Biochemist: One methionine in the target, limonene-1,2-epoxide hydrolase from Streptosporangiales, touches both the N-terminal loop and the second helix of this 64-residue minibinder.

The target sequence is: MKGEVRAKEQDHDHHRPRAVVIRYVEAVRDGDADVIYDSFAADATWHYPGDLPISKTWHGRDAIVDDFLGGMGPILVPGSMTIELVGTIAEGDRVVAEWTSKADTVFGTVYDNRCIGVFTVRDGKITSVVEYSDTRHVAAALFPGHGAPVLARTVQAP

The starting binder is: ILFFFFFFRLFKKKKKNKEPTFEEYAEYALKVTKKFYDDDDPAAYEAWKEELLEGLEKRRKKRQ

Here is the predicted structure of the unmutated complex.
């Protein structure tokens, strides 16, 4: 194995975590499944904010990739998805990434959100993510009827 | 959310490049999205599940 070592890897240790996160977000943008899976430690966690069905801490690479992030796929119209990395701020092994995510949904709504994730990177792998985003928009676009029990629909006019 | 969608790629590899039926796609969709909801509140998922299936059916008819 030769030189994946580049001059920028010799500048500051925090560039390696930043490079890991940038590579990951670009892999999601491009649909590169191998890089997406490879980016996480096996026991990584991802915390999603708010009071929505997905608002929990997802434990493990398989749960993050297959159940949380990949589970969103059937809700979205294929080919309508775009991810744009806006920027990153890094210090040590912590990287704050800002991105936008857009897609048409099978509900007829449009998802268009601005997001921040606080990524922790160890040994070239993401070990945790804490996400922040507009969860009111998520509720409206991805979870129509969320919080409304089935009983609320039974009071509709006959 | 840094969402992505693998289903058709993985399905075609396992099924020798056959496209999924609507039933196979819908079954996959229900399987993965059910994991969003706690088993303690089945009514919440059932209500949302009907919206999802309706949306998938609408797309099926639009493609015909």
């Amino acid at each position: 194995m030769k030189g994946e070592v580049r001059a920028k890897e010799q500048d500051h240790d925090h560039h390696r975590p930043r490079a890991v996160v940038i590579r990951y977000v670009e892999a999601v943008r491009d649909g590169d499944a191998d890089v997406i899976y490879d980016s996480f430690a096996a026991d990584a966690t991802w915390h999603y904010p708010g009071d929505l069905p997905i608002s929990k801490t997802w434990h493990g690479r398989d749960a993050i990739v297959d159940d949380f992030l990949g589970g969103m796929g059937p809700i979205l119209v294929p080919g309508s998805m775009t991810i744009e990395l806006v920027g990153t701020i890094a210090e040590g092994d912590r990287v704050v990434a800002e991105w936008t995510s857009k897609a048409d949904t099978v509900f007829g709504t449009v998802y268009d959100n601005r997001c921040i994730g606080v990524f922790t990177v160890r040994d070239g792998k993401i070990t945790s993510v804490v996400e922040y985003s507009d969860t009111r928009h998520v509720a409206a676009a991805l979870f129509p009827g969320h919080g409304a029990p089935v009983l609320a629909r039974t009071v509709q006019a006959p | 959310i840094l969402f992505f969608f693998f289903f058709f790629r993985l399905f075609k590899k396992k099924k020798k490049n056959k496209e999924p039926t609507f039933e196979e796609y819908a079954e996959y969709a229900l399987k993965v999205t059910k994991k969003f909801y706690d088993d303690d509140d089945p009514a919440a998922y059932e209500a949302w599940k009907e919206e999802l299936l309706e949306g998938l059916e609408k797309r099926r008819k639009k493609r015909q």

How are mutations in the binder judged?

Structural biologist: Every structure and effect comes from a computer prediction of the interface, with nothing measured in a lab. Each variant is built on and compared with the reference, the best design so far.

Biochemist: What happens with K35E, F36Y, Y37Q and L56I?

Structural biologist: The modelled interface deteriorates. In binder helix 2, Glu35 replaces a salt bridge to target Asp67 with a like charge, a plausible cost. Tyr36 gains hydrogen bonds to the target backbone at Phe68 and Met72, but both it and Gln37 lose target Pro53.

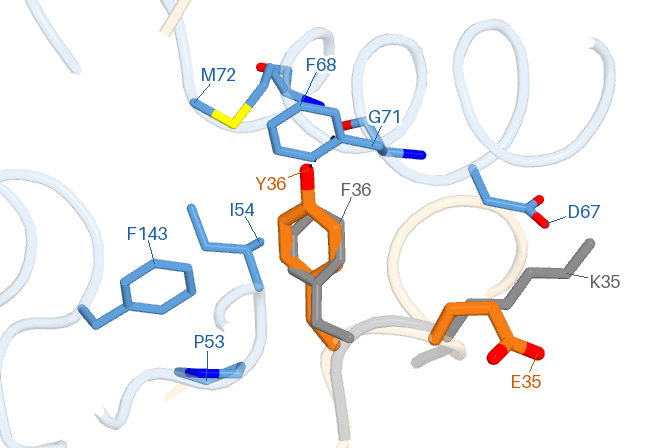
F36Y and K35E near target Asp67, Phe68 and Met72, with old side chains gray, new ones orange and target residues blue. Dashes in these pictures mark polar contacts in a single prediction; the description keeps to bonds found in a majority of the models.

Biochemist: And F3W, F36L, E51L and L52V?

Structural biologist: They are predicted to weaken binding. The binder's loop residue Phe3 occupies a largely hydrophobic pocket; tryptophan there loses target Met81, Ile83 and Ala103, perhaps through excess bulk. Binder Leu36 also covers less surface than phenylalanine.

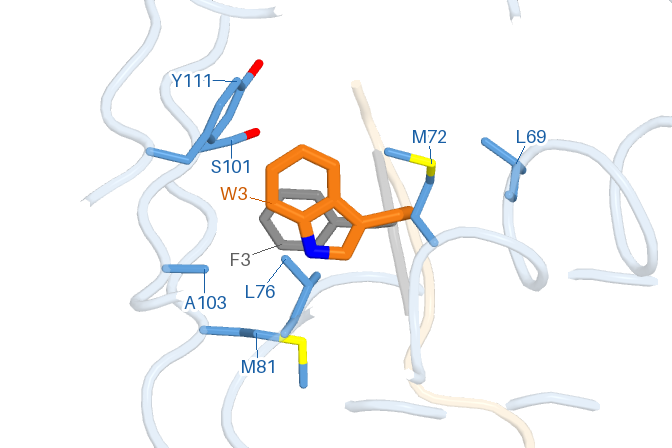
F3W among target Met72, Leu76, Met81 and Tyr111.

Biochemist: What about I1F, F6Y, R9Y and G55K?

Structural biologist: That variant is far less likely to bind, by the model. At the binder's tip, Phe1 keeps its backbone hydrogen bonds and adds target Ile54 and Leu142. However, its neighbours Leu2 and Phe3 lose target Trp46 and Ile83, so the ring may displace the loop.

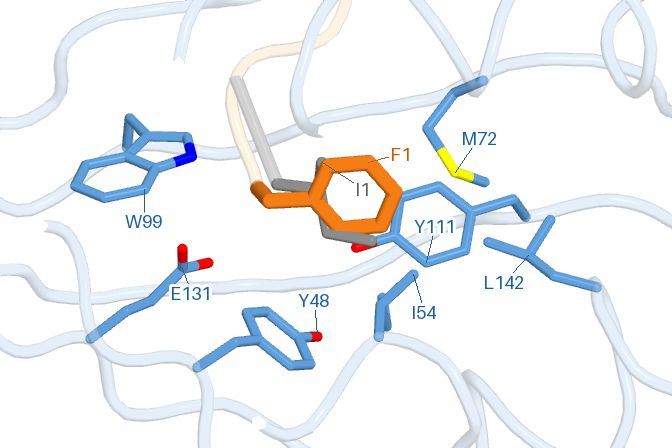
I1F beside target Tyr48, Ile54 and Tyr111.

Biochemist: How do F3L, F8W, V32K and R59P fare?

Structural biologist: They are expected to reduce affinity greatly. Binder Leu3 reaches less of the pocket, and Lys32 gives up valine's nonpolar contact with target Pro74. Pro59 loses target Val77 and Val106 and, lacking a backbone NH, may disrupt binder helix 3.

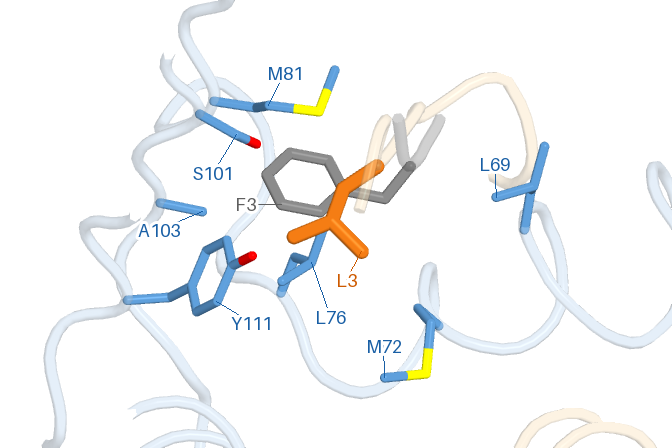
F3L with target Met72, Leu76 and Tyr111.

Biochemist: And Y28F, A29T, F36L and L56Y?

Structural biologist: Binding is predicted to weaken. Binder positions 28 and 29 still meet target Pro74, but Leu36 retains only target Trp58 and Met72, and Tyr56 merely grazes target Val106. Sparser packing along both helices may contribute.

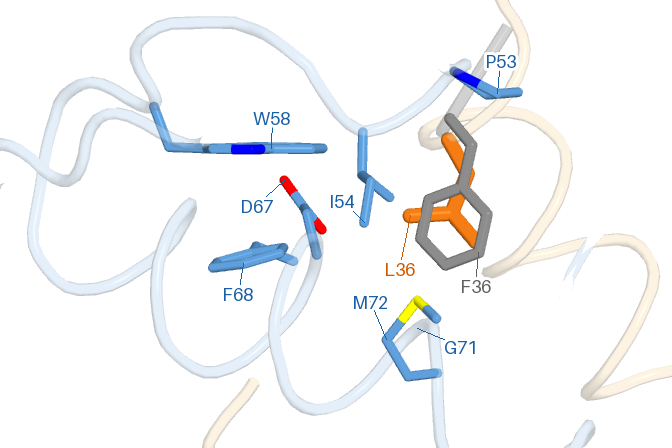
F36L near target Ile54, Trp58 and Met72.

Biochemist: What do F8Y, A29P, V32I and A43M do?

Structural biologist: The modelled interface deteriorates sharply. The binder shifts, with position 32 moving from target Gly71 and Pro74 to Pro53 and Met72. A proline inside helix 2 and extra bulk a turn away could each unseat it.

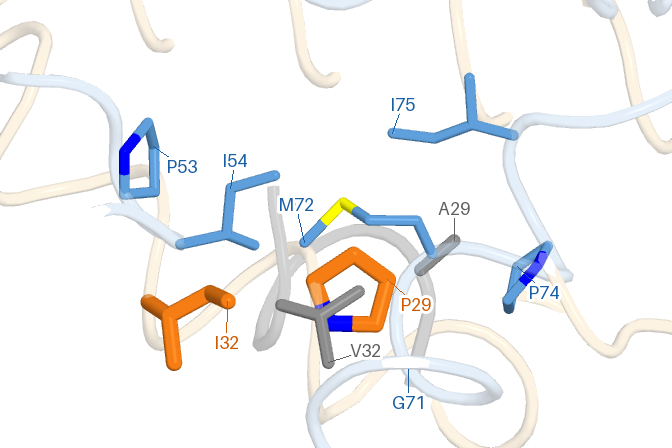
V32I and A29P near target Pro53, Met72 and Pro74, with the old binder laid onto the new pose.

Biochemist: What about L2S, F5Y, W48F and L52I?

Structural biologist: Predicted binding is about unchanged. Binder Leu2 nestles among target Tyr24, Val25, Val28, Trp46, Ile83 and Trp99, a pocket serine hardly reaches. Binder Phe48 also loses tryptophan's hydrogen bond to the backbone of target Leu142. The contacts don't explain this tolerance.

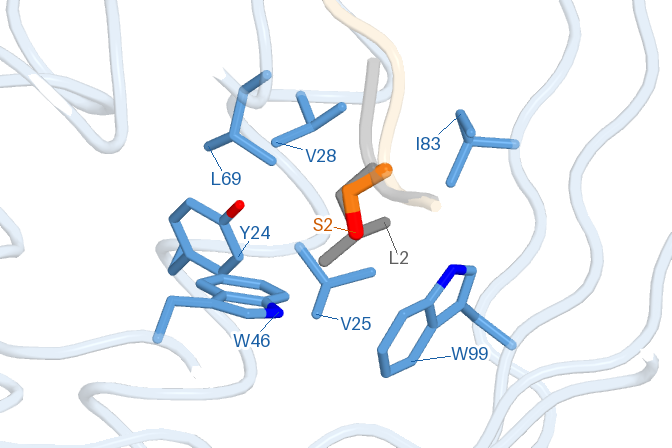
L2S among target Tyr24, Val28, Trp46 and Trp99.

Biochemist: And F4E, F6M, L56F and R59G?

Structural biologist: These are expected to reduce affinity. Binder Phe4 covers a patch including target Val28, Ile36, Val65 and Leu69; glutamate keeps only Leu69, and its charge probably suits that greasy surface poorly. Binder Gly59 has no side chain to offer target Val77 and Val106.

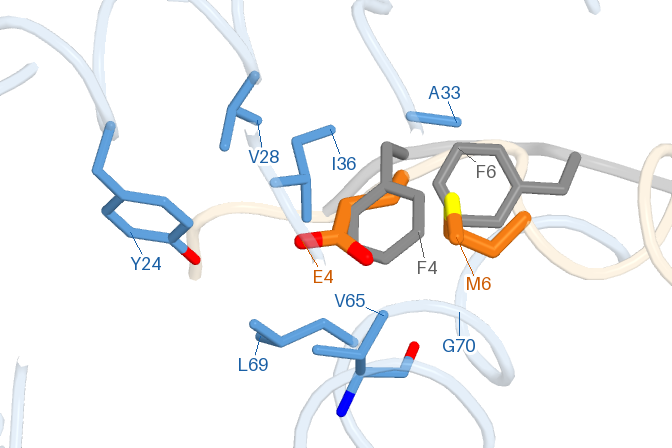
F4E and F6M beside target Ala33, Ile36, Val65 and Leu69.

Biochemist: How about A29M, F36I, W48Y and L52I?

Structural biologist: By the model, this binder is much less likely to bind. Its Ile36 loses target Trp58, Gly71 and Phe143, while its Tyr48 loses target Ile75. Two added beta-branched residues may also strain the helices, although L52I appears in a tolerated combination too.

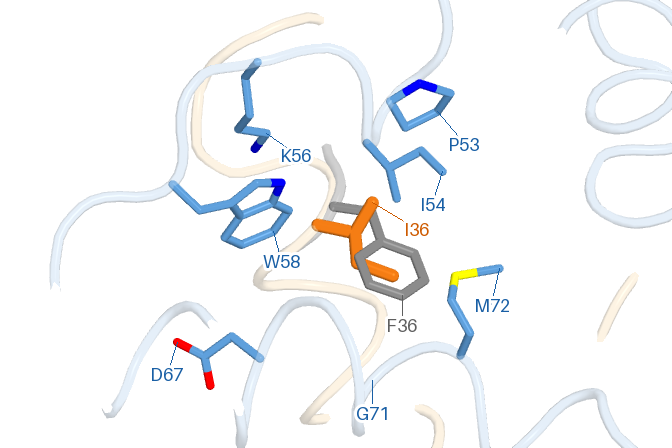
F36I with target Pro53, Ile54, Trp58 and Met72.

Biochemist: What comes of F6H, D40S, A44E and R59N?

Structural biologist: The modelled interface improves, and this becomes the reference. Binder position 6 leaves target Ala33 and Ile36 for Asp66, a reasonable partner for polar histidine, while binder Phe4 picks up target Ala33 and Tyr37. The other mutated residues make little or no contact, which points toward the loop without isolating the cause.

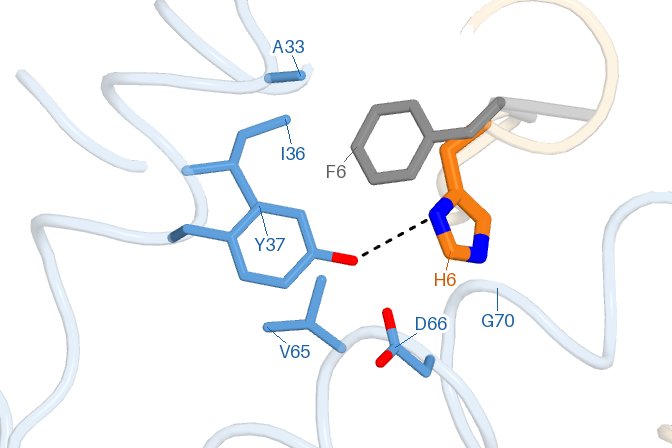
F6H near target Ala33, Ile36 and Asp66.

Biochemist: From there, what do L2D, A29M, F36Q and G55V do?

Structural biologist: They are predicted to weaken binding severely. The binder has no reliable placement, so its contacts can't be read. Putting aspartate and glutamine where binder Leu2 and Phe36 meet hydrophobic surfaces plausibly carries a cost in shedding water.

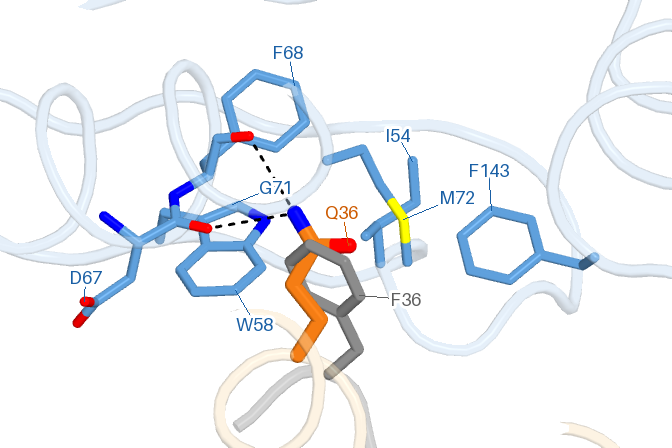
F36Q with target Ile54, Trp58 and Met72.

Biochemist: And A29S, F36M, Y37P and E44N?

Structural biologist: A large reduction in affinity is expected, and again the binder's position is uncertain. Binder Tyr37 rests against target Pro53 and Phe143 in the reference; proline removes that ring and might distort the end of helix 2.

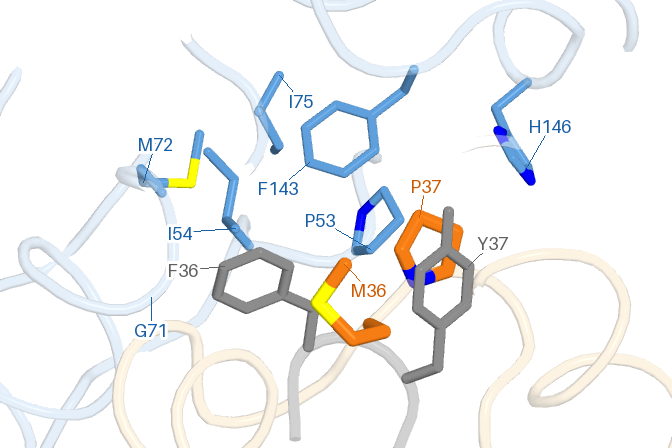
F36M and Y37P near target Pro53, Met72 and Phe143, with the variant laid onto the reference pose.

Biochemist: What about F4L, F5M, Y28T and G55E?

Structural biologist: The modelled interface deteriorates badly. Binder Leu4 keeps its backbone hydrogen bond with target Leu69 but loses target Ala33 and Tyr37. Met5 leaves target Gly73 and Leu76, and Thr28 loses target Pro74. Removing three aromatic rings together may sacrifice too much coverage.

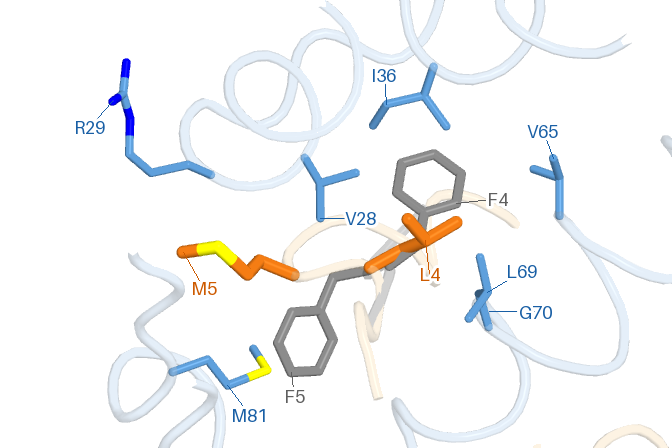
F4L and F5M beside target Arg29, Ile36, Leu69 and Met81.

Biochemist: How do H6Y, F36L, E44A and W48F compare?

Structural biologist: Expected affinity stays about level, and the reference stands. Binder Leu36 retains most of phenylalanine's partners, and Phe48 keeps target Ile75, Phe107, Phe143 and Pro144 without the indole's hydrogen bond. Preserved packing may suffice. Binder His6 also seems replaceable here, with tyrosine returning to target Ala33.

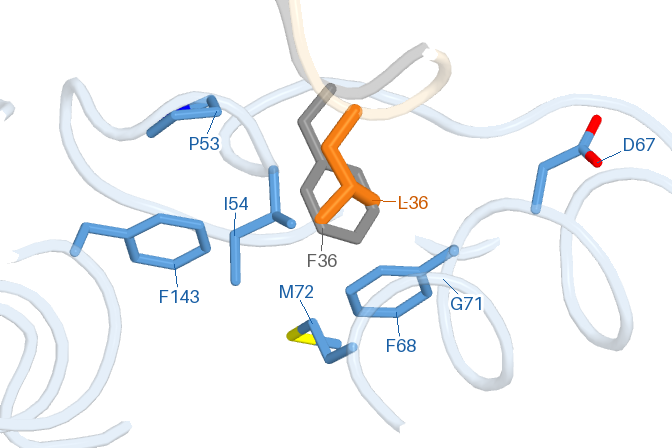
F36L among target Ile54, Gly71, Met72 and Phe143.

Biochemist: And L2F, F36W, W48H and N59Y?

Structural biologist: These are predicted to weaken binding greatly. Binder Phe2 keeps leucine's partners and Trp36 adds contacts, but His48 loses the whole target patch around Phe107 and Phe143. That smaller, more polar ring is the likeliest cause, though crowding elsewhere remains possible.

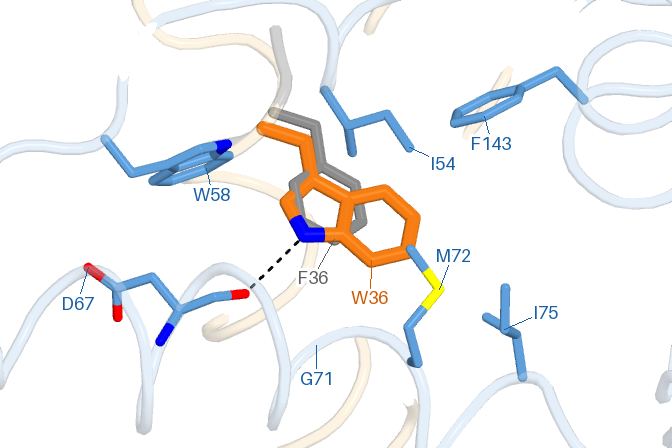
F36W near target Trp58, Asp67 and Ile75.

Biochemist: What happens with I1E, F3D, W48F and R63L?

Structural biologist: The variant is about as likely to bind, by the model, and isn't kept. The binder shifts, and its now acidic tip loses its pocket contacts, while Phe48 holds its patch and Leu63 gains target Pro78. The helices may compensate, but the contacts don't explain so little change.

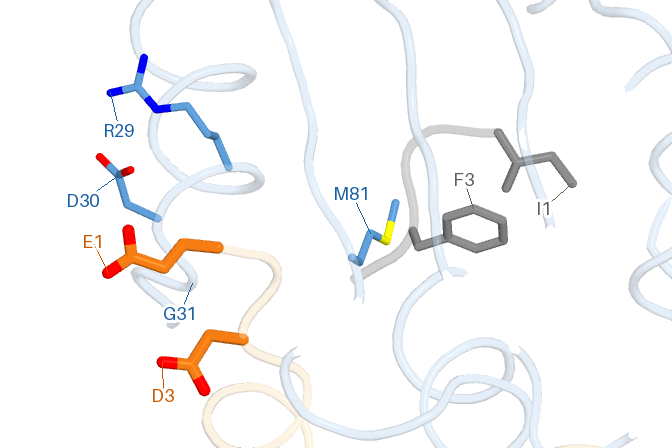
I1E and F3D with target Arg29, Asp30, Gly31 and Met81, with the old binder laid onto the new pose.

Biochemist: And F36M, D39S, E51W and N59L?

Structural biologist: The modelled interface holds roughly steady, so the reference stays. Binder Met36, flexible and nonpolar, keeps target Ile54, Met72 and Phe143 and the backbone hydrogen bond to target Lys56. In helix 3, Trp51 adds target Pro144, possibly offsetting lost packing.

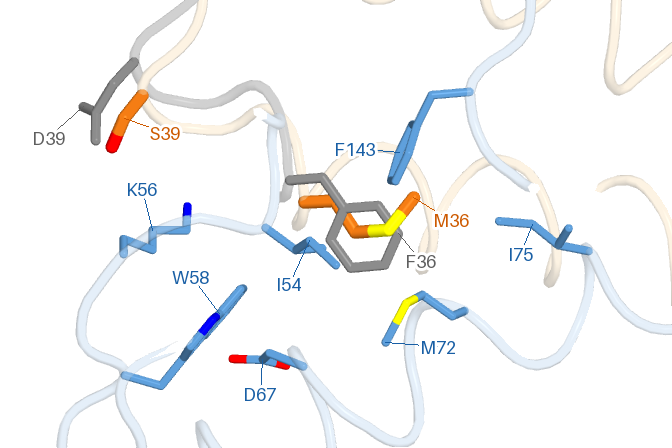
F36M and D39S beside target Ile54, Lys56 and Met72.

Biochemist: What about F5K, V32D, E51L and R63K?

Structural biologist: They are expected to reduce affinity. Binder Asp32 only brushes target Gly71 and Pro74, which offer a carboxylate no countercharge. Lys5 leaves target Gly73 and Leu76, and binder Phe4 loses its backbone hydrogen bond with target Leu69. Either region could account for the loss.

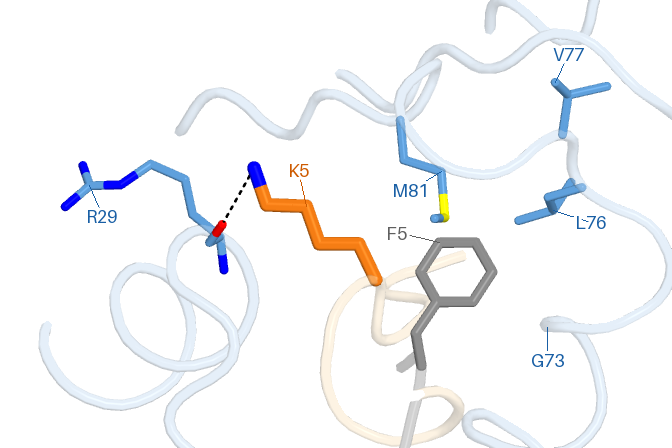
F5K near target Gly73, Leu76 and Met81.

Biochemist: How do F11R, Y28W, F36L and N59R fare?

Structural biologist: They are predicted to strengthen binding and are carried forward. Binder Trp28 spans target Gly73 as well as Pro74, and the restored Arg59 lies against target Val77 and Val106, probably through its long nonpolar stem. Arg11 makes no lasting contact. Leu36 keeps only target Ile54, Gly71 and Met72; since it also appears in poorer and unchanged variants, it may simply be tolerated.

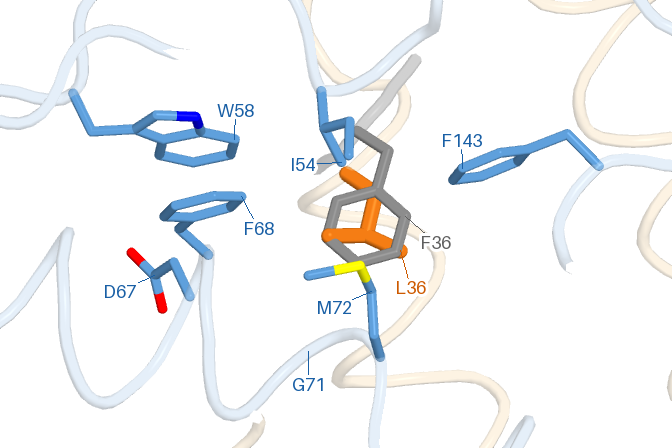
F36L with target Ile54, Gly71 and Met72.

Biochemist: Which design comes out best overall?

Structural biologist: That one, with a confidently modelled interface and predicted binding stronger than the starting binder's. It carries F6H, F11R, Y28W, F36L, D40S and A44E.

Its sequence is: ILFFFHFFRLRKKKKKNKEPTFEEYAEWALKVTKKLYDDSDPAEYEAWKEELLEGLEKRRKKRQ

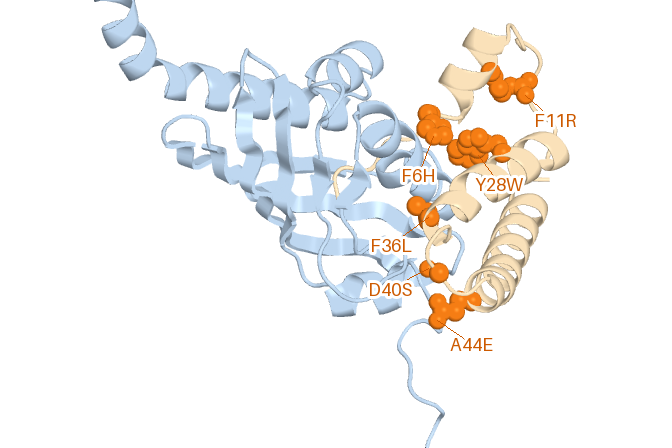
The final complex, with the target pale blue, the binder pale orange and side chains that differ from the start as orange spheres.

Biochemist: So what does this target want from a binder?

Structural biologist: The predictions favor broad hydrophobic coverage with polar edges, though grouped mutations make each preference an inference. In the binder loop, that means aliphatic Ile1 and Leu2, phenylalanines at 3 to 5, and His6 beside target Asp66. The first three fill pockets, yet some polar replacements there leave predicted binding level.

Along binder helix 2, they favor a large aromatic at 28 and compact Ala29 and Val32 against target Pro74, then leucine, methionine or phenylalanine at 36 against target Met72. Binder Tyr37 covers target Pro53, while binder Arg9, Lys35 and Asp39 form salt bridges with target Asp34, Asp67 and Lys56, respectively. In helix 3, they favor tryptophan or phenylalanine at 48, by target Phe107 and Phe143, and arginine at 59.

The predictions argue against prolines in the binder's helices, charges at 4, 5 or 32, glutamate at 35, glutamine at 36, histidine at 48, and stripping the rings from 4, 5 and 28 together.